Q: How does an antibody grip a surface where greasy side chains lie among charged ones, spread over helix, strand and loop? That is the problem posed by the photosystem II reaction center Psb28 protein of Cyanidioschyzon merolae.

The target sequence: MASIQFIQGVDEDIIPTVRLTRSRDGQTGTAVFRFVQPKLLQQQGEITGMYMIDEEGEIVTREVQAKFVNGQPQIIEALYVMKNAQAWERFMRFMNRYAEAKGLSFQRS

The starting antibody Fv: VH: QVQLVQSGAEVKKPGSSVKVSCKASGGDFDDYVFSWVRQAPGQGLEYLGWIFPFWDKAKYNEKFKGRVTITADKSTSTAYMELSSLRSEDTAVYYCARDDEIFFGDLDLAYWGQGTMVTVSS VL: DVVMTQSPLSLPVTLGQPASISCRSSQSLLYNNENNYLYWFQQRPGQSPRRLIYKASNRDSGVPDRFSGSGSGTDFTLKISRVEAEDVGVYYCMQSVQGSVTFGQGTKLEIK

A: It has to cover nonpolar surface while finding partners for the polar groups it takes out of water. Every structure and binding outcome here is computed from a model, not measured. Numbering is sequential along each chain, and each mutant is built on and compared with the reference, the best design so far.

Q: What does VH D106F do in CDR-H3?

A: Predicted binding is stronger, and this mutant becomes the reference. The starting antibody cannot be placed reliably on the target, whereas this one can. VH Phe106 makes no lasting contact, so the benefit may be indirect, through loop shape or the removal of a charge.

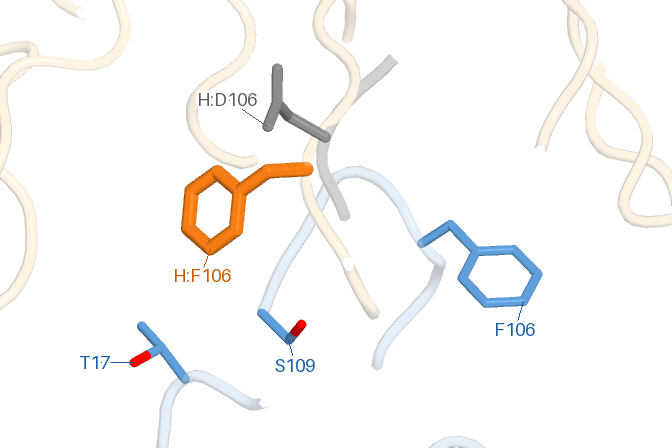
VH D106F, with the old side chain in gray, the new in orange, and target Thr17, Phe106 and Ser109 in blue. In every panel, a dashed line is a polar contact in that particular model; the description keeps to bonds found in a majority of the models.

Q: And VH K57Y, in CDR-H2?

A: It is predicted to bind far more weakly. VH Lys57 hydrogen-bonds to target Asn96 and forms a salt bridge with Glu100 on the same helix. Tyrosine cannot supply that positive charge, which probably explains why no dependable binding mode emerges.

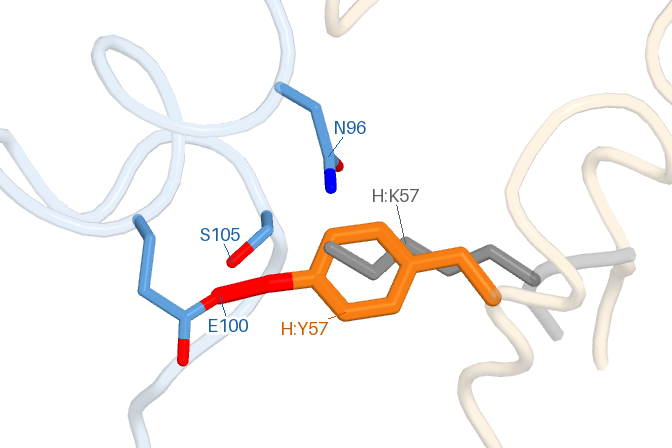
VH K57Y beside target Asn96, Glu100 and Ser105.

Q: How does VL V97L fare in CDR-L3?

A: It is computed to be slightly unfavorable. Neither side chain holds a contact, but the antibody shifts: VH Trp55 trades target Met92 for Ala99, and VH Lys57 loses its bond to target Asn96 while approaching the like-charged Arg108. Those changes may account for the small cost.

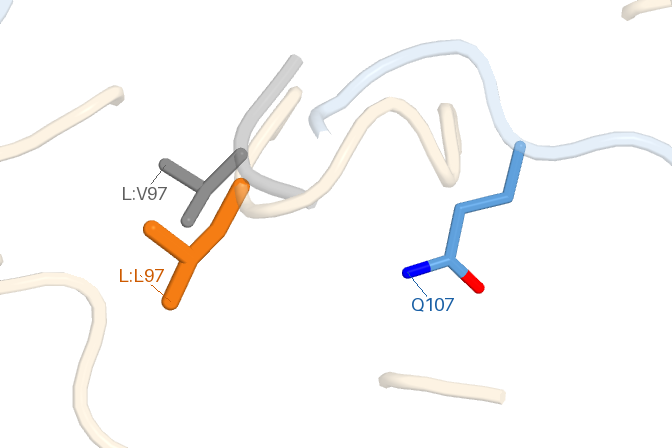
VL V97L with target Gln107.

Q: What about VH F104L in CDR-H3?

A: Predicted binding is weaker. VH Phe104 rests against target Val18, Met95 and Ala99, spanning strand and helix, and with leucine the docking becomes uncertain. Hydrophobicity alone seems insufficient without the ring's size and flat shape.

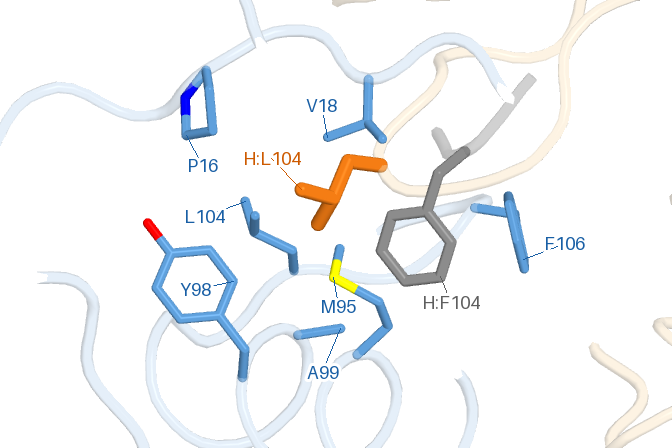
VH F104L among target residues including Val18, Met95, Ala99 and Phe106.

Q: In CDR-L1, what follows from VL N32H?

A: This mutant is predicted to bind much more weakly. VL Asn32 hydrogen-bonds to the backbone of target Ile15 and lies against target Val36. Histidine leaves the complex poorly defined, perhaps because its ring cannot fit where the small amide does.

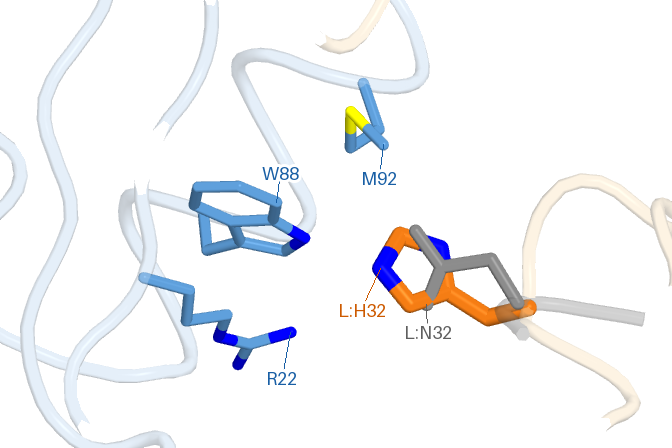
VL N32H, with the old binder laid onto the new pose, near target Arg22, Trp88 and Met92.

Q: Back in CDR-H2, what of VH D56G?

A: The substitution is computed to be strongly unfavorable. VH Asp56 has no persistent target partner, so contacts do not explain why the mutant lacks a reliable placement. Glycine might loosen the loop that presents VH Trp55 and Lys57.

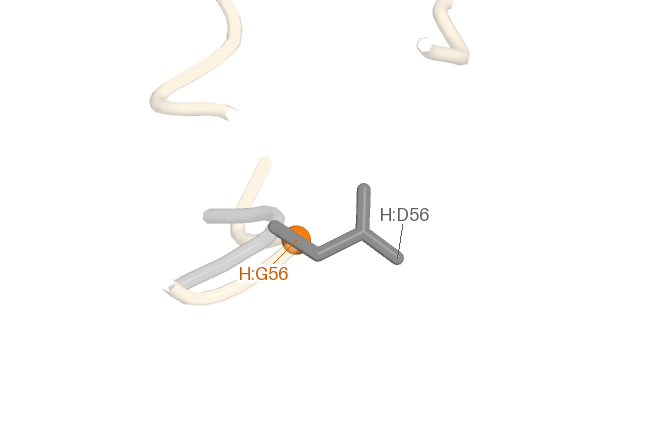
VH D56G, with no target residue close enough to draw.

Q: And VL S96Q in CDR-L3?

A: Weaker binding is predicted. VL Ser96 does not consistently reach the target, yet glutamine makes the docking doubtful. The longer side chain may crowd the antibody's own loops, though no contact shows this.

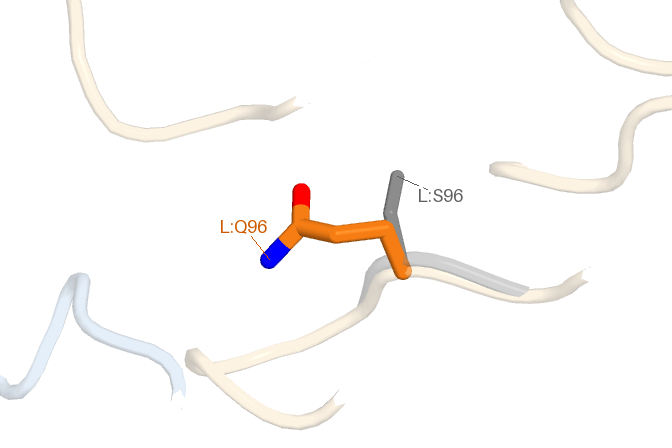
VL S96Q, with the old binder laid onto the new pose and no target residue near enough to draw.

Q: What happens with VH F54Y in CDR-H2?

A: The mutant is predicted to bind more tightly, so F54Y joins D106F in the reference. Phenylalanine lies against target Trp88, Glu89 and Met92 on the helix. Tyrosine keeps the Trp88 and Met92 packing and adds a hydrogen bond to Trp88. That bond may contribute, although the contacts alone cannot establish the cause.

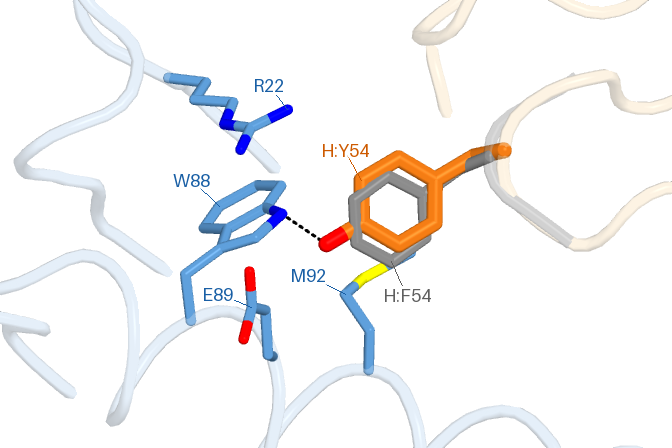
VH F54Y beside target Arg22, Trp88, Glu89 and Met92.

Q: How about VL S100P in CDR-L3?

A: Predicted binding is about the same, and the reference stands. Serine only grazes target Arg108, and proline has no regular partner. New contacts elsewhere, including VH Phe52 against target Phe106, bring no clear advantage.

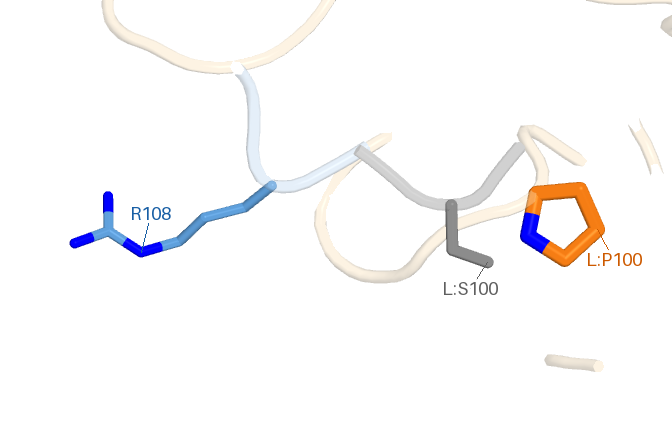
VL S100P with target Arg108.

Q: What does VH F103E do in CDR-H3?

A: Predicted binding is far stronger, and the substitution is carried into the reference. Phenylalanine leans on target Val18 and Arg19, while glutamate forms a salt bridge with that arginine. VH Ile102 also gains a backbone hydrogen bond with target Leu20, and VH Trp50 bonds to target Gln107. Pairing the charge plausibly suits this strand better than covering it with a ring, and may help the loop line up alongside.

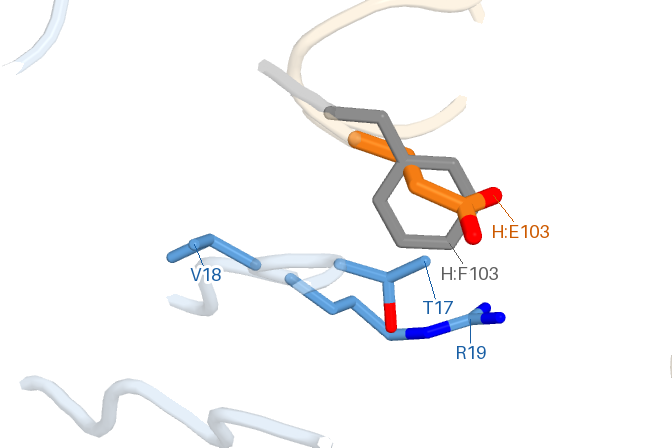
VH F103E beside target Thr17, Val18 and Arg19.

Q: And VH G105A, in the same loop?

A: It is computed to be unfavorable. VH Gly105 pairs backbone to backbone with target Ser105. Alanine pairs with target Gln107 instead and presses on the adjacent Phe106, while the antibody moves and VH Trp50 loses its packing and hydrogen bond there. Even a methyl group seems enough to disturb this close fit.

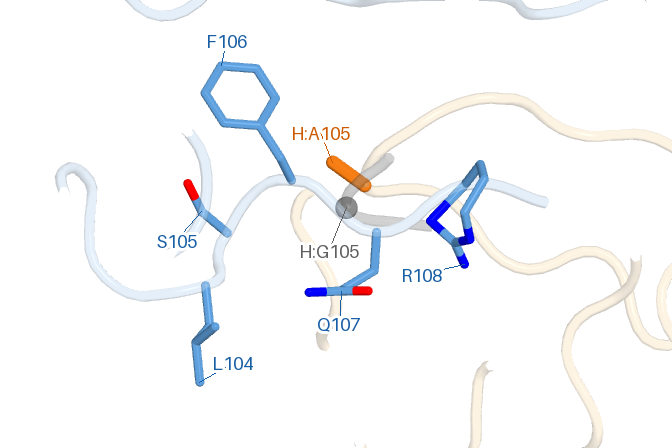
VH G105A along target residues Leu104 to Arg108.

Q: What about VL S100H in CDR-L3?

A: Predicted binding is essentially unchanged, so serine stays. In this reference it brushes target Gln107, whereas histidine makes a backbone hydrogen bond with target Phe106. Neighboring VL residues gain bonds too, but VH Trp50 and Phe52 lose contacts, so the changes may cancel.

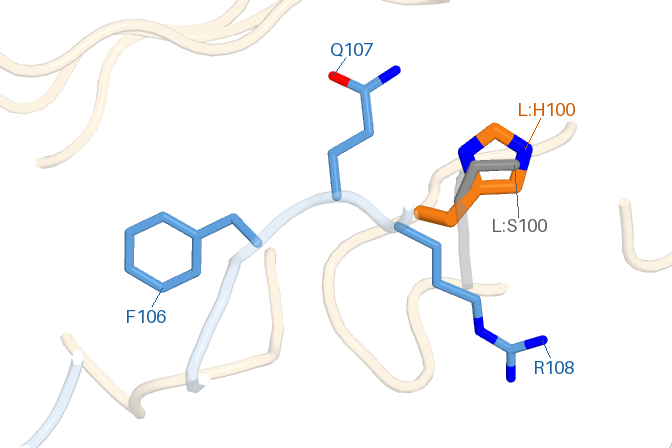
VL S100H with target Phe106, Gln107 and Arg108.

Q: How does VH L107N fare in CDR-H3?

A: It is computed to be roughly neutral and is not kept. Leucine's packing against target Phe106 and Gln107 gives way to a hydrogen bond with Gln107. Other VH contacts form along that target loop, possibly offsetting the loss of the salt bridges to target Arg19.

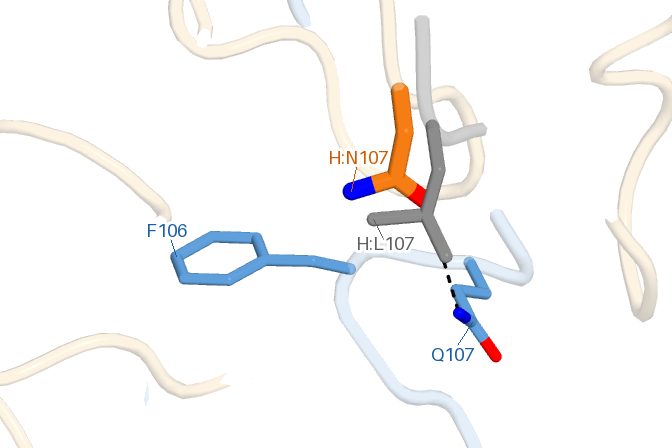
VH L107N beside target Phe106 and Gln107.

Q: And VL E34G in CDR-L1?

A: Much weaker binding is predicted. VL Glu34 lies along target Arg34 and forms a salt bridge with it, while glycine merely skims target Val36. The antibody repositions, and VH Asp31 loses its bridge to target Arg22, suggesting that the VL charge pair helps orient the whole Fv.

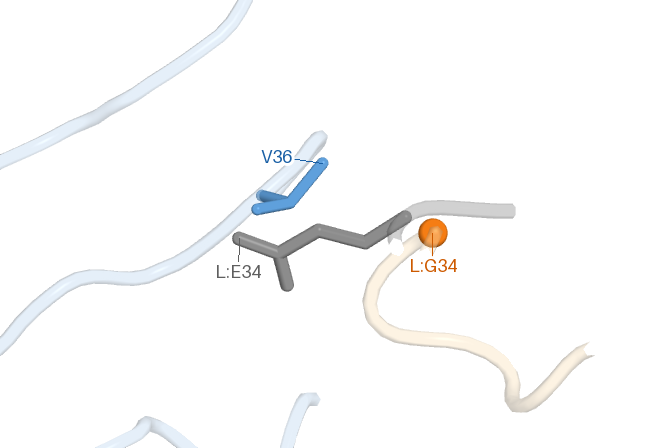
VL E34G, with the old binder laid onto the new pose, near target Val36.

Q: What comes of VH W55Q in CDR-H2?

A: It is predicted to bind far more weakly. VH Trp55 covers target Met92, Met95 and Asn96, and with glutamine no convincing complex forms. A polar amide is probably a poor substitute for a broad ring against methionines.

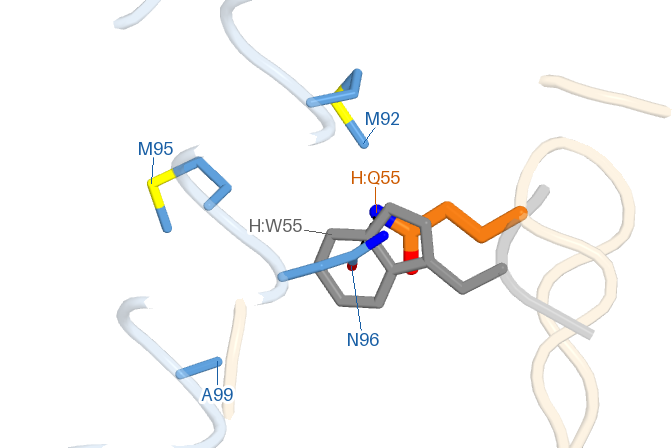
VH W55Q with target Met92, Met95, Asn96 and Ala99.

Q: And VH W55F at the same position?

A: Predicted binding is weaker, though the drop is less severe than with glutamine. Phenylalanine keeps the same helix partners and also reaches target Phe106, but VH Trp50 lets go of target Gln107. A smaller ring appears to do only part of tryptophan's job.

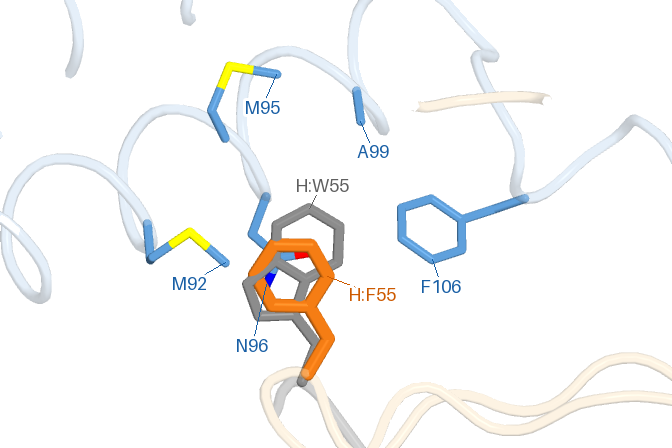
VH W55F with target Met92, Met95, Asn96, Ala99 and Phe106.

Q: Next door, what does VH Y54V do?

A: Predicted binding hardly changes, and tyrosine remains. In this reference it sits against target Trp88 and Met92 without the earlier hydrogen bond. Valine scarcely reaches Met92, but VH Asp31 and Ile102 move against Trp88 and may compensate. Neither a ring nor its hydroxyl therefore looks essential here.

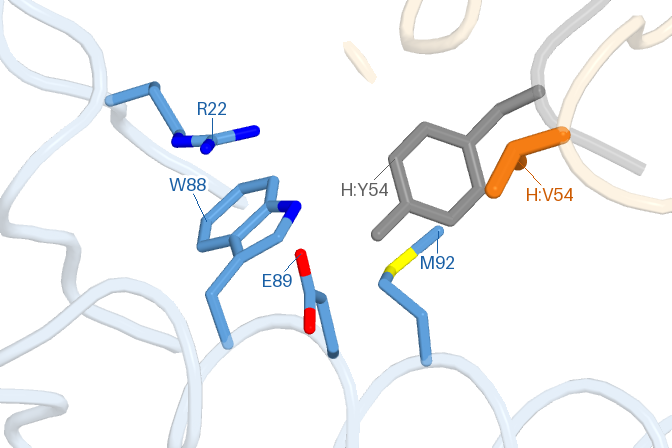
VH Y54V beside target Arg22, Trp88, Glu89 and Met92.

Q: What about VH E101G in CDR-H3?

A: The substitution is computed to be unfavorable. VH Glu101 forms a salt bridge with target Arg19, while glycine holds no contact, and VH Val33 and Trp50 slip off target Phe106. Both the missing charge and a floppier loop could contribute.

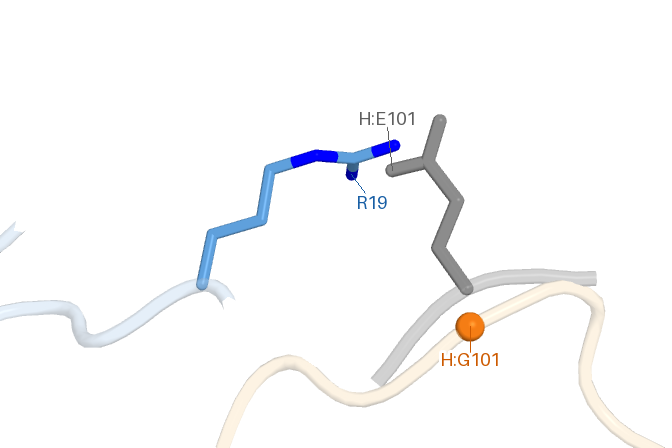
VH E101G with target Arg19.

Q: Which design comes out best overall?

A: The one carrying VH F54Y/F103E/D106F, with VL unchanged. It is predicted to bind far more tightly than the start, with moderate confidence in the modeled interface.

Its sequence: VH: QVQLVQSGAEVKKPGSSVKVSCKASGGDFDDYVFSWVRQAPGQGLEYLGWIFPYWDKAKYNEKFKGRVTITADKSTSTAYMELSSLRSEDTAVYYCARDDEIEFGFLDLAYWGQGTMVTVSS VL: DVVMTQSPLSLPVTLGQPASISCRSSQSLLYNNENNYLYWFQQRPGQSPRRLIYKASNRDSGVPDRFSGSGSGTDFTLKISRVEAEDVGVYYCMQSVQGSVTFGQGTKLEIK

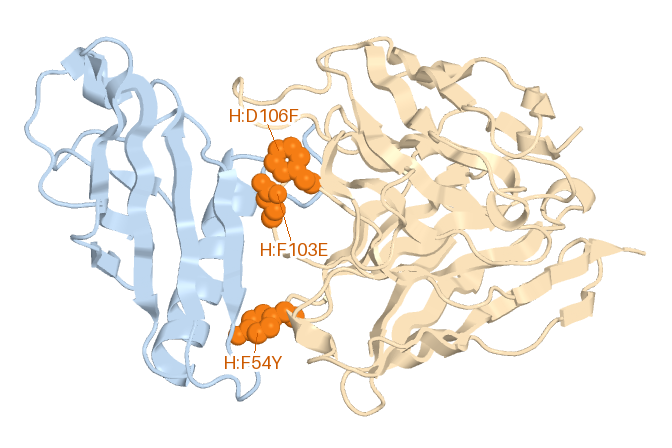
The whole final complex, with the target pale blue, the binder pale orange and the side chains that differ from the start as orange spheres.

Q: So what does this target want from a binder?

A: The predictions favor large aromatics on its nonpolar patch: VH Phe104 among target Val18, Leu20 and Met95, and VH Trp55 over the helix methionines. Around them they favor complementary charges, with VH Glu101 and Glu103 at target Arg19, VL Glu34 at target Arg34, and VH Lys57 at target Glu100. CDR-H3 adds backbone hydrogen bonds and does better with glycine than alanine at VH 105, while a small amide suits VL 32.

They disfavor shrinking those two aromatics or removing those charges. There is more latitude at VH 54, VH 107 and VL 100. Positions without direct contacts still need care: the predictions prefer phenylalanine to aspartate at VH 106, and argue against glycine at VH 56 or added bulk at VL 96 and, mildly, VL 97.